The target was a NIPSNAP family containing protein from the Terrabacteria group.

Target sequence: MHQLRIYTIKQGEMAAWISEWKSLIAPLRRKFGFEVVGAWTVDEERFIWMLHYDGPKSWEEVDAEYYNSEERKAIDPDPARHIEKSEHFLMREVRA

Starting nanobody, numbered sequentially along the chain: QVQLVESGGGLVQAGGSLRLSCGASGTTSSIHVMGWYRQASGKQRELVASIKRSGSTNYADSVKGRFTISRDNAKNTVYLQMNSLKPEDTAVYYCKALQANIRTWDSYWGQGTQVTVSS

Modelled complex:
């Protein structure tokens, strides 16, 4: 299962967001068995990244475990404060 | 790697006080939370108190108002002041640290220190 994430980052906060995402969010996703497929900026405001999970739990179960984890609650201040808007899409692979 | 060393345990009469210390050494950057857990004989290990790098604290209901967690960032040390001790507080007390690195998050445990509260 893959999930695409499209964030609009608050003006002037992209560098701080990337620093916090790289050091805190991405490593914790990996601990819970997600693969961080990649991350990209489109312009000064849009950050796009993709998660993959192929473990024994459902996406919903593992995602809830991530957000309820001691580690996720320990992150302070919350990196999500940099996000103005977010869109998430669970996706099926189309093979060429 | 992080090593945690607890000290300050011992035997104390009910109503007494103890102060536990936990020193962290090694690669201590990016430790986000430190805390104390305890395990009584035949019981599961349970959270007692934790403190985030920001100074925010969390306590088990059974110790609120009696125990105080604090940290000294310059010494990489966390303290647990235990007042008004009861026999039910008898347990091995473990220090825990949560650390983020570029790849993942790791947890580290101390070897434990015995606290025995006699009636």
């Amino acid at each position: 299962m893959h999930q695409l994430r499209i964030y609009t980052i608050k003006q002037g906060e992209m560098a701080a967001w990337i620093s916090e995402w790289k050091s805190l969010i991405a490593p914790l996703r990996r601990k819970f068995g997600f693969e961080v497929v990649g991350a990209w900026t489109v312009d000064e405001e849009r950050f796009i990244w993709m998660l993959h999970y192929d473990g024994p739990k459902s996406w919903e179960e593992v995602d809830a475990e991530y957000y309820n984890s001691e580690e996720r609650k320990a992150i302070d201040p919350d990196p999500a404060r940099h996000i103005e808007k977010s869109e998430h899409f669970l996706m099926r692979e189309v093979r060429a | 790697q992080v090593q945690l060393v607890e000290s300050g345990g011992g035997l104390v009469q009910a109503g007494g006080s103890l102060r536990l210390s936990c020193g962290a050494s090694g690669t201590t950057s990016s430790i986000h939370v430190m805390g104390w857990y305890r395990q009584a004989s035949g019981k599961q290990r349970e959270l007692v108190a934790s403190i985030k790098r920001s100074g925010s604290t969390n306590y088990a209901d059974s110790v609120k108002g009696r125990f105080t967690i604090s940290r000294d960032n310059a010494k990489n040390t966390v303290y647990l002041q235990m007042n008004s001790l009861k026999p039910e507080d008898t347990a091995v007390y473990y220090c825990k640290a949560l650390q983020a690195n570029i790849r993942t998050w790791d947890s580290y445990w101390g070897q434990g220190t015995q606290v025995t509260v006699s009636s």

All structures and effects described here were computed, and none was confirmed by experiment.

The first variant combined Lys52Glu in the nanobody's CDR2 with Ile102Tyr in CDR3, and it came out far behind the starting design in the prediction. Lys52 had hydrogen-bonded to the backbone of target Lys73 and packed against target Ala74 and Asp76. Ile102 had rested on target Lys22, with a backbone hydrogen bond to target Arg30. The variant could not be placed reliably on the target, so its new contacts were unknown.

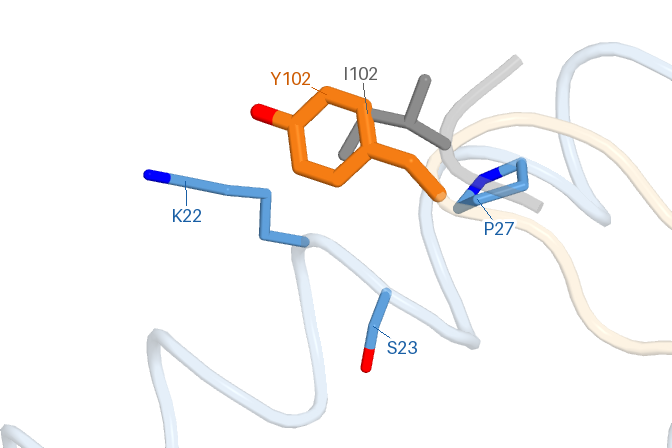
Ile102Tyr is overlaid on the earlier pose near target Lys22, Ser23 and Pro27, with the old side chain gray, the new one orange and target residues blue. These views use one predicted model apiece and draw its polar contacts as dashes; some don't hold up in repeat predictions, and the text doesn't count them.

Pairing Lys52Glu with Leu98Gly in CDR3 was predicted to diminish binding sharply, and again no dependable pose emerged. Glycine removed the side chain that had lain against target Glu70 and Glu71. Glutamate put a negative charge where lysine had met target Asp76, so repulsion was plausible, although Lys52Glu was never tested alone.

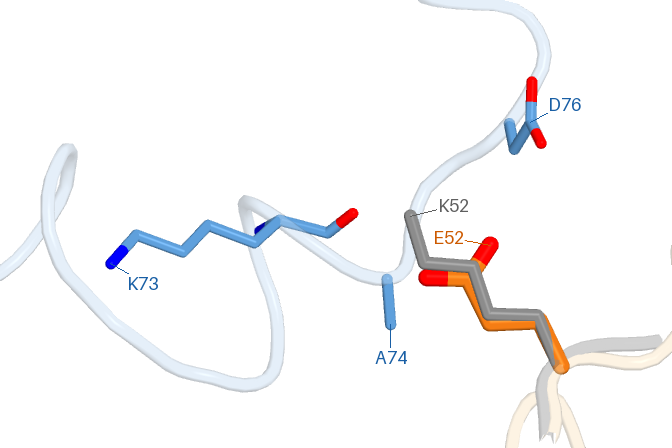
Lys52Glu is overlaid on the earlier pose beside target Lys73, Ala74 and Asp76.

With Ile102Gly and Trp105Tyr, both in CDR3, the nanobody was much less likely to bind, by the model. Trp105 had packed against target Leu24, Pro27, Leu28, Glu71 and Ile75. It had also hydrogen-bonded to the backbone of target Leu24 and, through its own backbone, to target Lys31. The new pose was uncertain, but tyrosine may have covered this largely nonpolar patch poorly, while glycine may have loosened the loop.

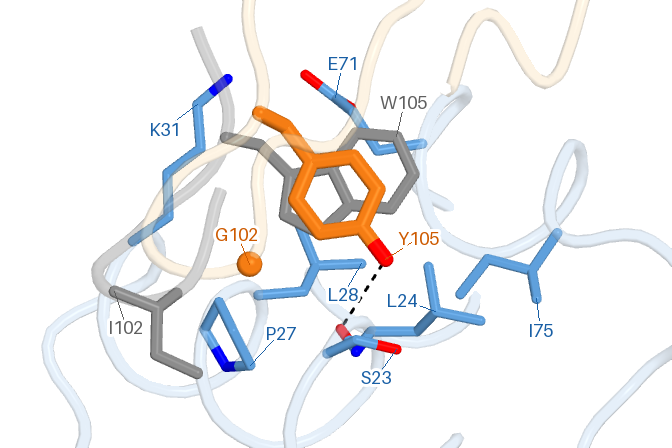
Trp105Tyr and Ile102Gly are shown with target Ser23, Leu24, Pro27, Leu28, Lys31, Glu71 and Ile75.

Arg103Asp with Trp105Val, also in CDR3, was expected to hurt badly. Arg103 had only grazed target Pro27 and Arg30, whereas valine stripped away the broad indole ring of Trp105. That made the ring the likelier cause, though the paired changes and the unresolved pose left the matter open.

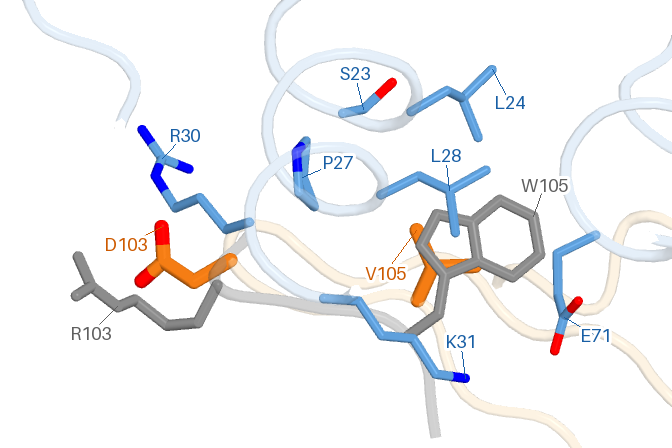
Trp105Val and Arg103Asp are shown among target Leu24, Pro27, Leu28, Arg30, Lys31 and Glu71.

The CDR3 substitutions Leu98Ile and Asn101Ser fell far behind in the prediction and gave no trustworthy pose. Asn101 had merely brushed target Ser23 and Pro27. Isoleucine branches closer to the backbone than leucine and may have fitted poorly against target Glu70 and Glu71, but an effect of serine on the loop was also possible.

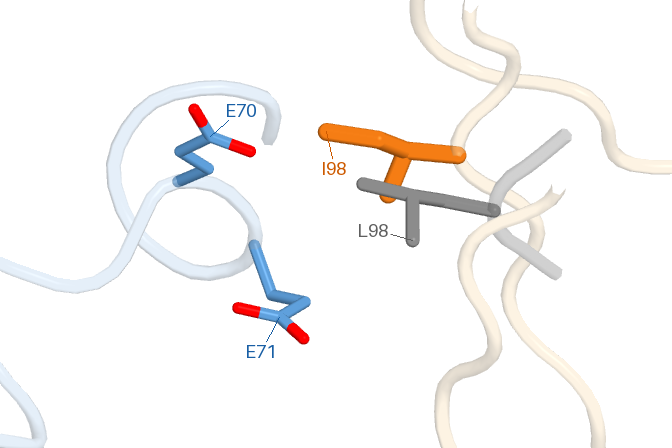
Leu98Ile is shown beside target Glu70 and Glu71.

Trp105Asn alone was predicted to diminish binding greatly, leaving no convincing placement on the target. This variant isolated the importance of the tryptophan. A small polar amide could still donate a hydrogen bond, but presumably could not replace the ring's packing across target Leu24, Pro27, Leu28 and Ile75.

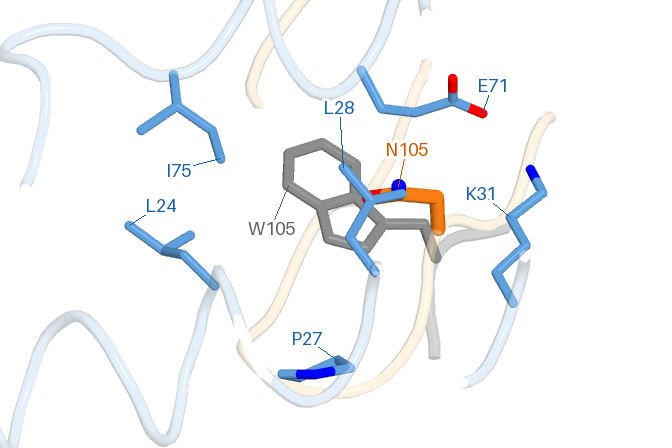
Trp105Asn is overlaid on the earlier pose among target Leu24, Pro27, Leu28, Lys31, Glu71 and Ile75.

Ile102Pro with Arg103Tyr came out far ahead of the starting design in the prediction and became the current lead. The contacts did not explain the gain: Pro102 only skimmed target Lys22, Pro27 and Arg30, and Tyr103 touched target Pro27 and Arg30 as lightly as arginine had. Proline may have stiffened CDR3 in a useful shape, or removing arginine may have eased repulsion from target Arg30. Neither substitution could be credited separately.

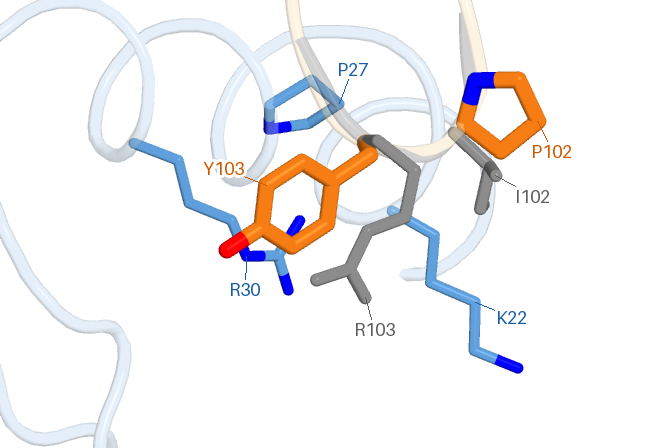
Ile102Pro and Arg103Tyr are shown near target Lys22, Pro27 and Arg30.

Leu98Asn made the nanobody less likely to bind than the current lead, by the model. Asparagine still packed against target Glu71 but exchanged leucine's packing on target Glu70 for a hydrogen bond. The bond apparently did not repay the lost nonpolar contact, perhaps because the nanobody's Tyr37 and Lys96 already supplied that glutamate with polar partners.

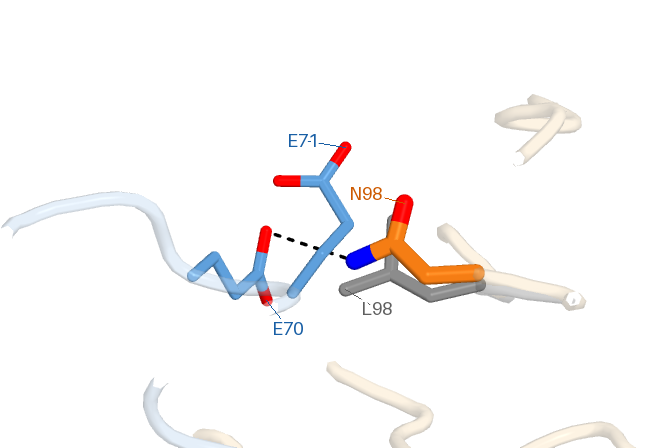
Leu98Asn is shown beside target Glu70 and Glu71.

His32Ile, in CDR1, was predicted to boost binding and was carried forward. Histidine had packed on target Leu24, and isoleucine kept that contact while also reaching target Ala74. A branched hydrocarbon probably suited these nonpolar residues better than a polar ring. In CDR2, Lys52 and Ser54 also picked up packing against target Asp76 relative to the previous lead.

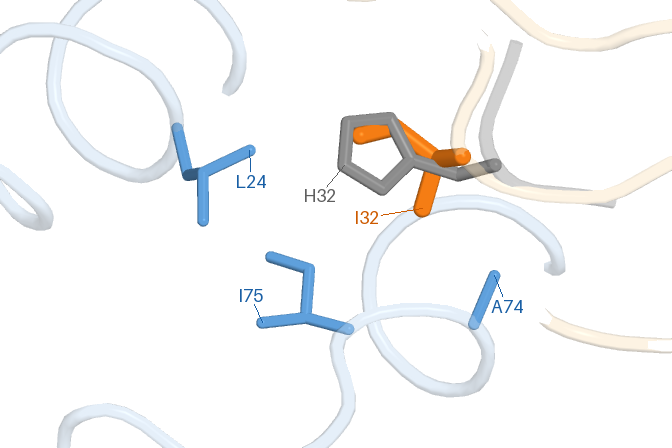
His32Ile is shown with target Leu24, Ala74 and Ile75.

Pro102Phe together with Trp105Phe was expected to hurt severely, and the model found no reliable pose. In the current lead, Pro102 had made a backbone hydrogen bond to target Arg30. The variant gave up both proline's rigidity and tryptophan's larger ring with its hydrogen-bond donor, and either loss could have mattered.

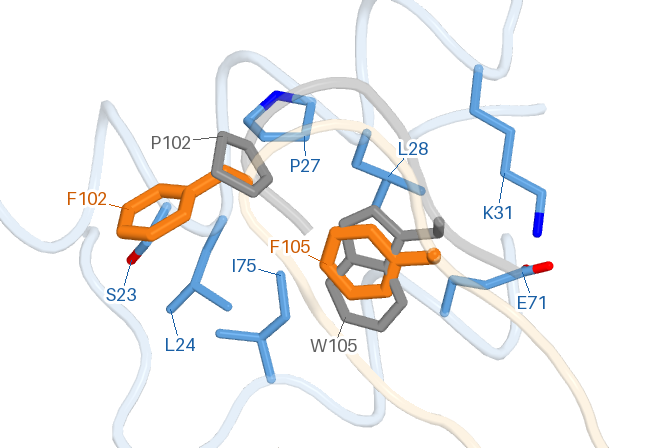
Trp105Phe and Pro102Phe are shown with target Ser23, Leu24, Pro27, Leu28, Lys31, Glu71 and Ile75.

A variant carrying Ser30Asn and Val33Leu in CDR1 was more likely to bind, by the model, and became the current lead. Neither serine nor asparagine at position 30 made lasting contact with the target. Valine had packed on target Ala74, and the longer leucine extended that packing to target Glu70. This suggested that Leu33 drove the gain, although it was not tested separately.

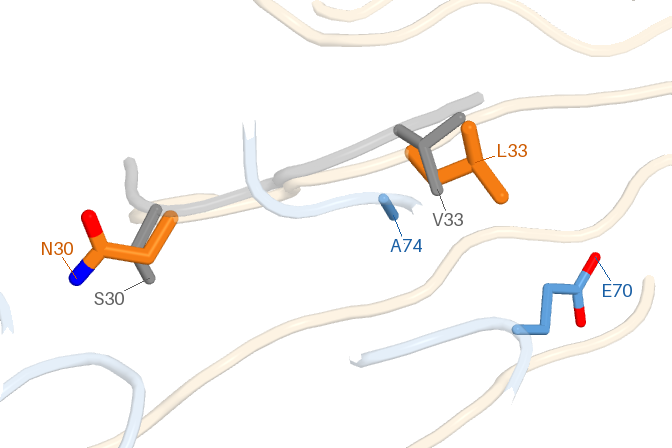
Val33Leu and Ser30Asn are shown with target Glu70 and Ala74.

Leu98Gln landed far behind the current lead in the prediction. Glutamine kept the packing against target Glu71 but lost that against target Glu70, without forming the hydrogen bond asparagine had made. Both amides thus pointed to the value of leucine's fit against the hydrocarbon portions of these glutamates.

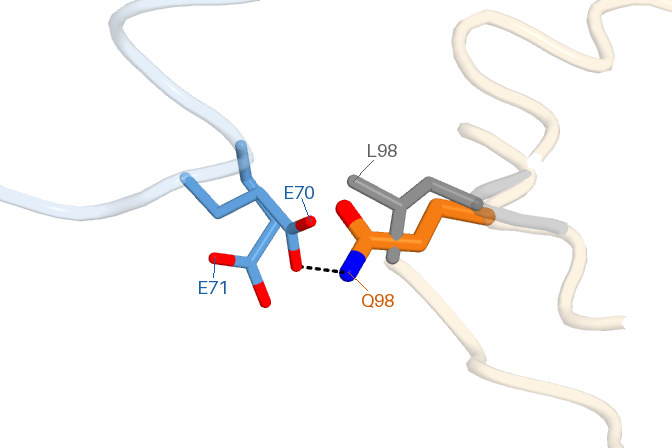
Leu98Gln is shown beside target Glu70 and Glu71.

Ser54Arg in CDR2, combined with Tyr103Leu, was predicted to diminish binding. Serine had both hydrogen-bonded to and packed on target Asp76. Arginine packed on target Asp76 and Pro77 but lost the hydrogen bond and formed no salt bridge, despite its complementary charge. Leu103 grazed target Pro27 and Arg30 much as tyrosine had, so the lost bond was the more visible explanation, though an unproven one.

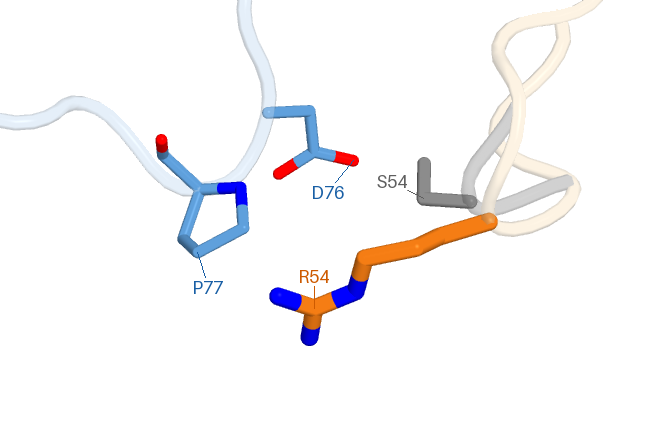
Ser54Arg is shown beside target Asp76 and Pro77.

Leu33Tyr with Leu98Phe was expected to hurt substantially. Tyr33 stayed on target Ala74 and traded packing on target Glu70 for a hydrogen bond. Phe98 kept leucine's contacts and added target Ala74, while framework Tyr37 gained packing on target Glu70. These added contacts did not account for the decline, although two aromatic rings may have crowded the same stretch of helix.

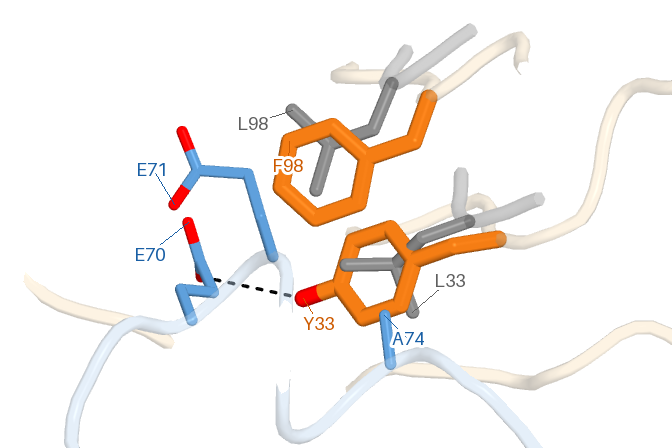
Leu98Phe and Leu33Tyr are shown with target Glu70, Glu71 and Ala74.

Tyr103Ser and Trp105Phe left the nanobody much less likely to bind, by the model. Phe105 retained packing on target Pro27, Leu28, Glu71 and Ile75 and the backbone bond to target Lys31. However, it lost both the hydrogen bond and the packing with target Leu24, and the nanobody's Ile32 lost touch with that leucine too. This suggested that the indole anchored that side of the interface, though Ser103, which made no persistent contact, may have contributed to the decline.

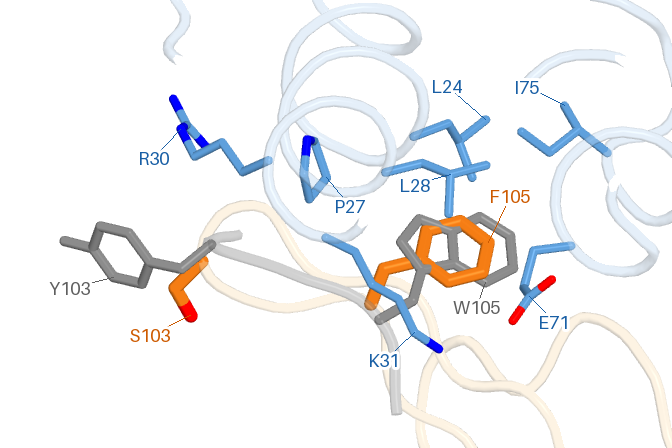
Trp105Phe and Tyr103Ser are shown among target Leu24, Pro27, Leu28, Arg30, Lys31, Glu71 and Ile75.

Leu33Arg with Leu98Ser came out far behind in the prediction, with no credible pose. Between them, the leucines had covered target Glu70, Glu71 and Ala74. Arginine's attraction to the nearby glutamates apparently could not offset the loss of that nonpolar packing.

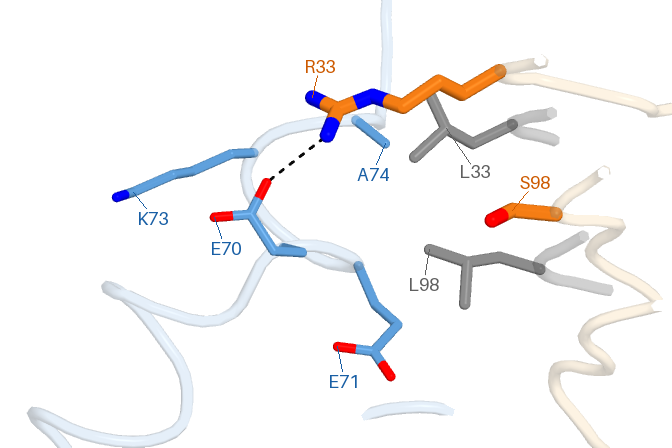
Leu33Arg and Leu98Ser are shown near target Glu70, Glu71, Lys73 and Ala74.

The best design overall carried Ser30Asn, His32Ile, Val33Leu, Ile102Pro and Arg103Tyr. It came out far ahead of the starting nanobody in the prediction, with a confidently modelled interface.

Final sequence: QVQLVESGGGLVQAGGSLRLSCGASGTTSNIILMGWYRQASGKQRELVASIKRSGSTNYADSVKGRFTISRDNAKNTVYLQMNSLKPEDTAVYYCKALQANPYTWDSYWGQGTQVTVSS

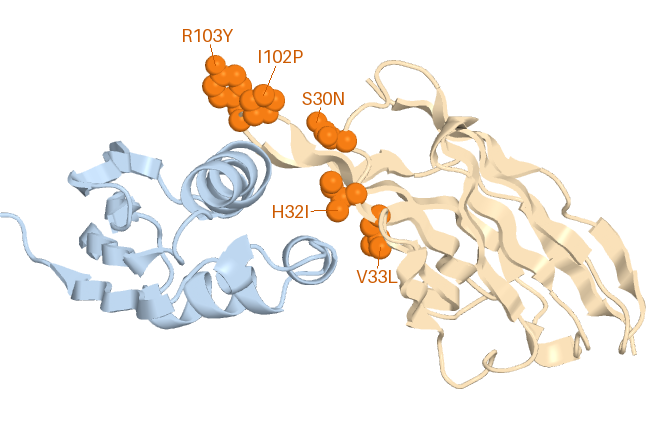
The final complex is shown with the target pale blue, the nanobody pale orange and the substituted side chains as orange spheres.

The predictions favored a binder with tryptophan at position 105, covering target Leu24, Pro27, Leu28 and Ile75 and hydrogen-bonding to the Leu24 backbone. Beside it, they favored aliphatic side chains: Ile32 bridging target Leu24 and Ala74, Leu33 on target Glu70 and Ala74, and Leu98 on target Glu70 and Glu71. Pro102 and Tyr103 were favored as a pair, despite little side-chain contact.

The modelled polar contacts came from the nanobody's positively charged Lys52 and small Ser54 around target Lys73 and Asp76, and from Tyr37 and Lys96, which were never varied and formed a hydrogen bond and a salt bridge, respectively, with target Glu70. The predictions argued most clearly against shrinking Trp105 or putting a polar amide in place of Leu98. On the weaker evidence of paired substitutions, they also disfavored glutamate at 52, arginine at 33 or 54, and aromatic rings at both 33 and 98.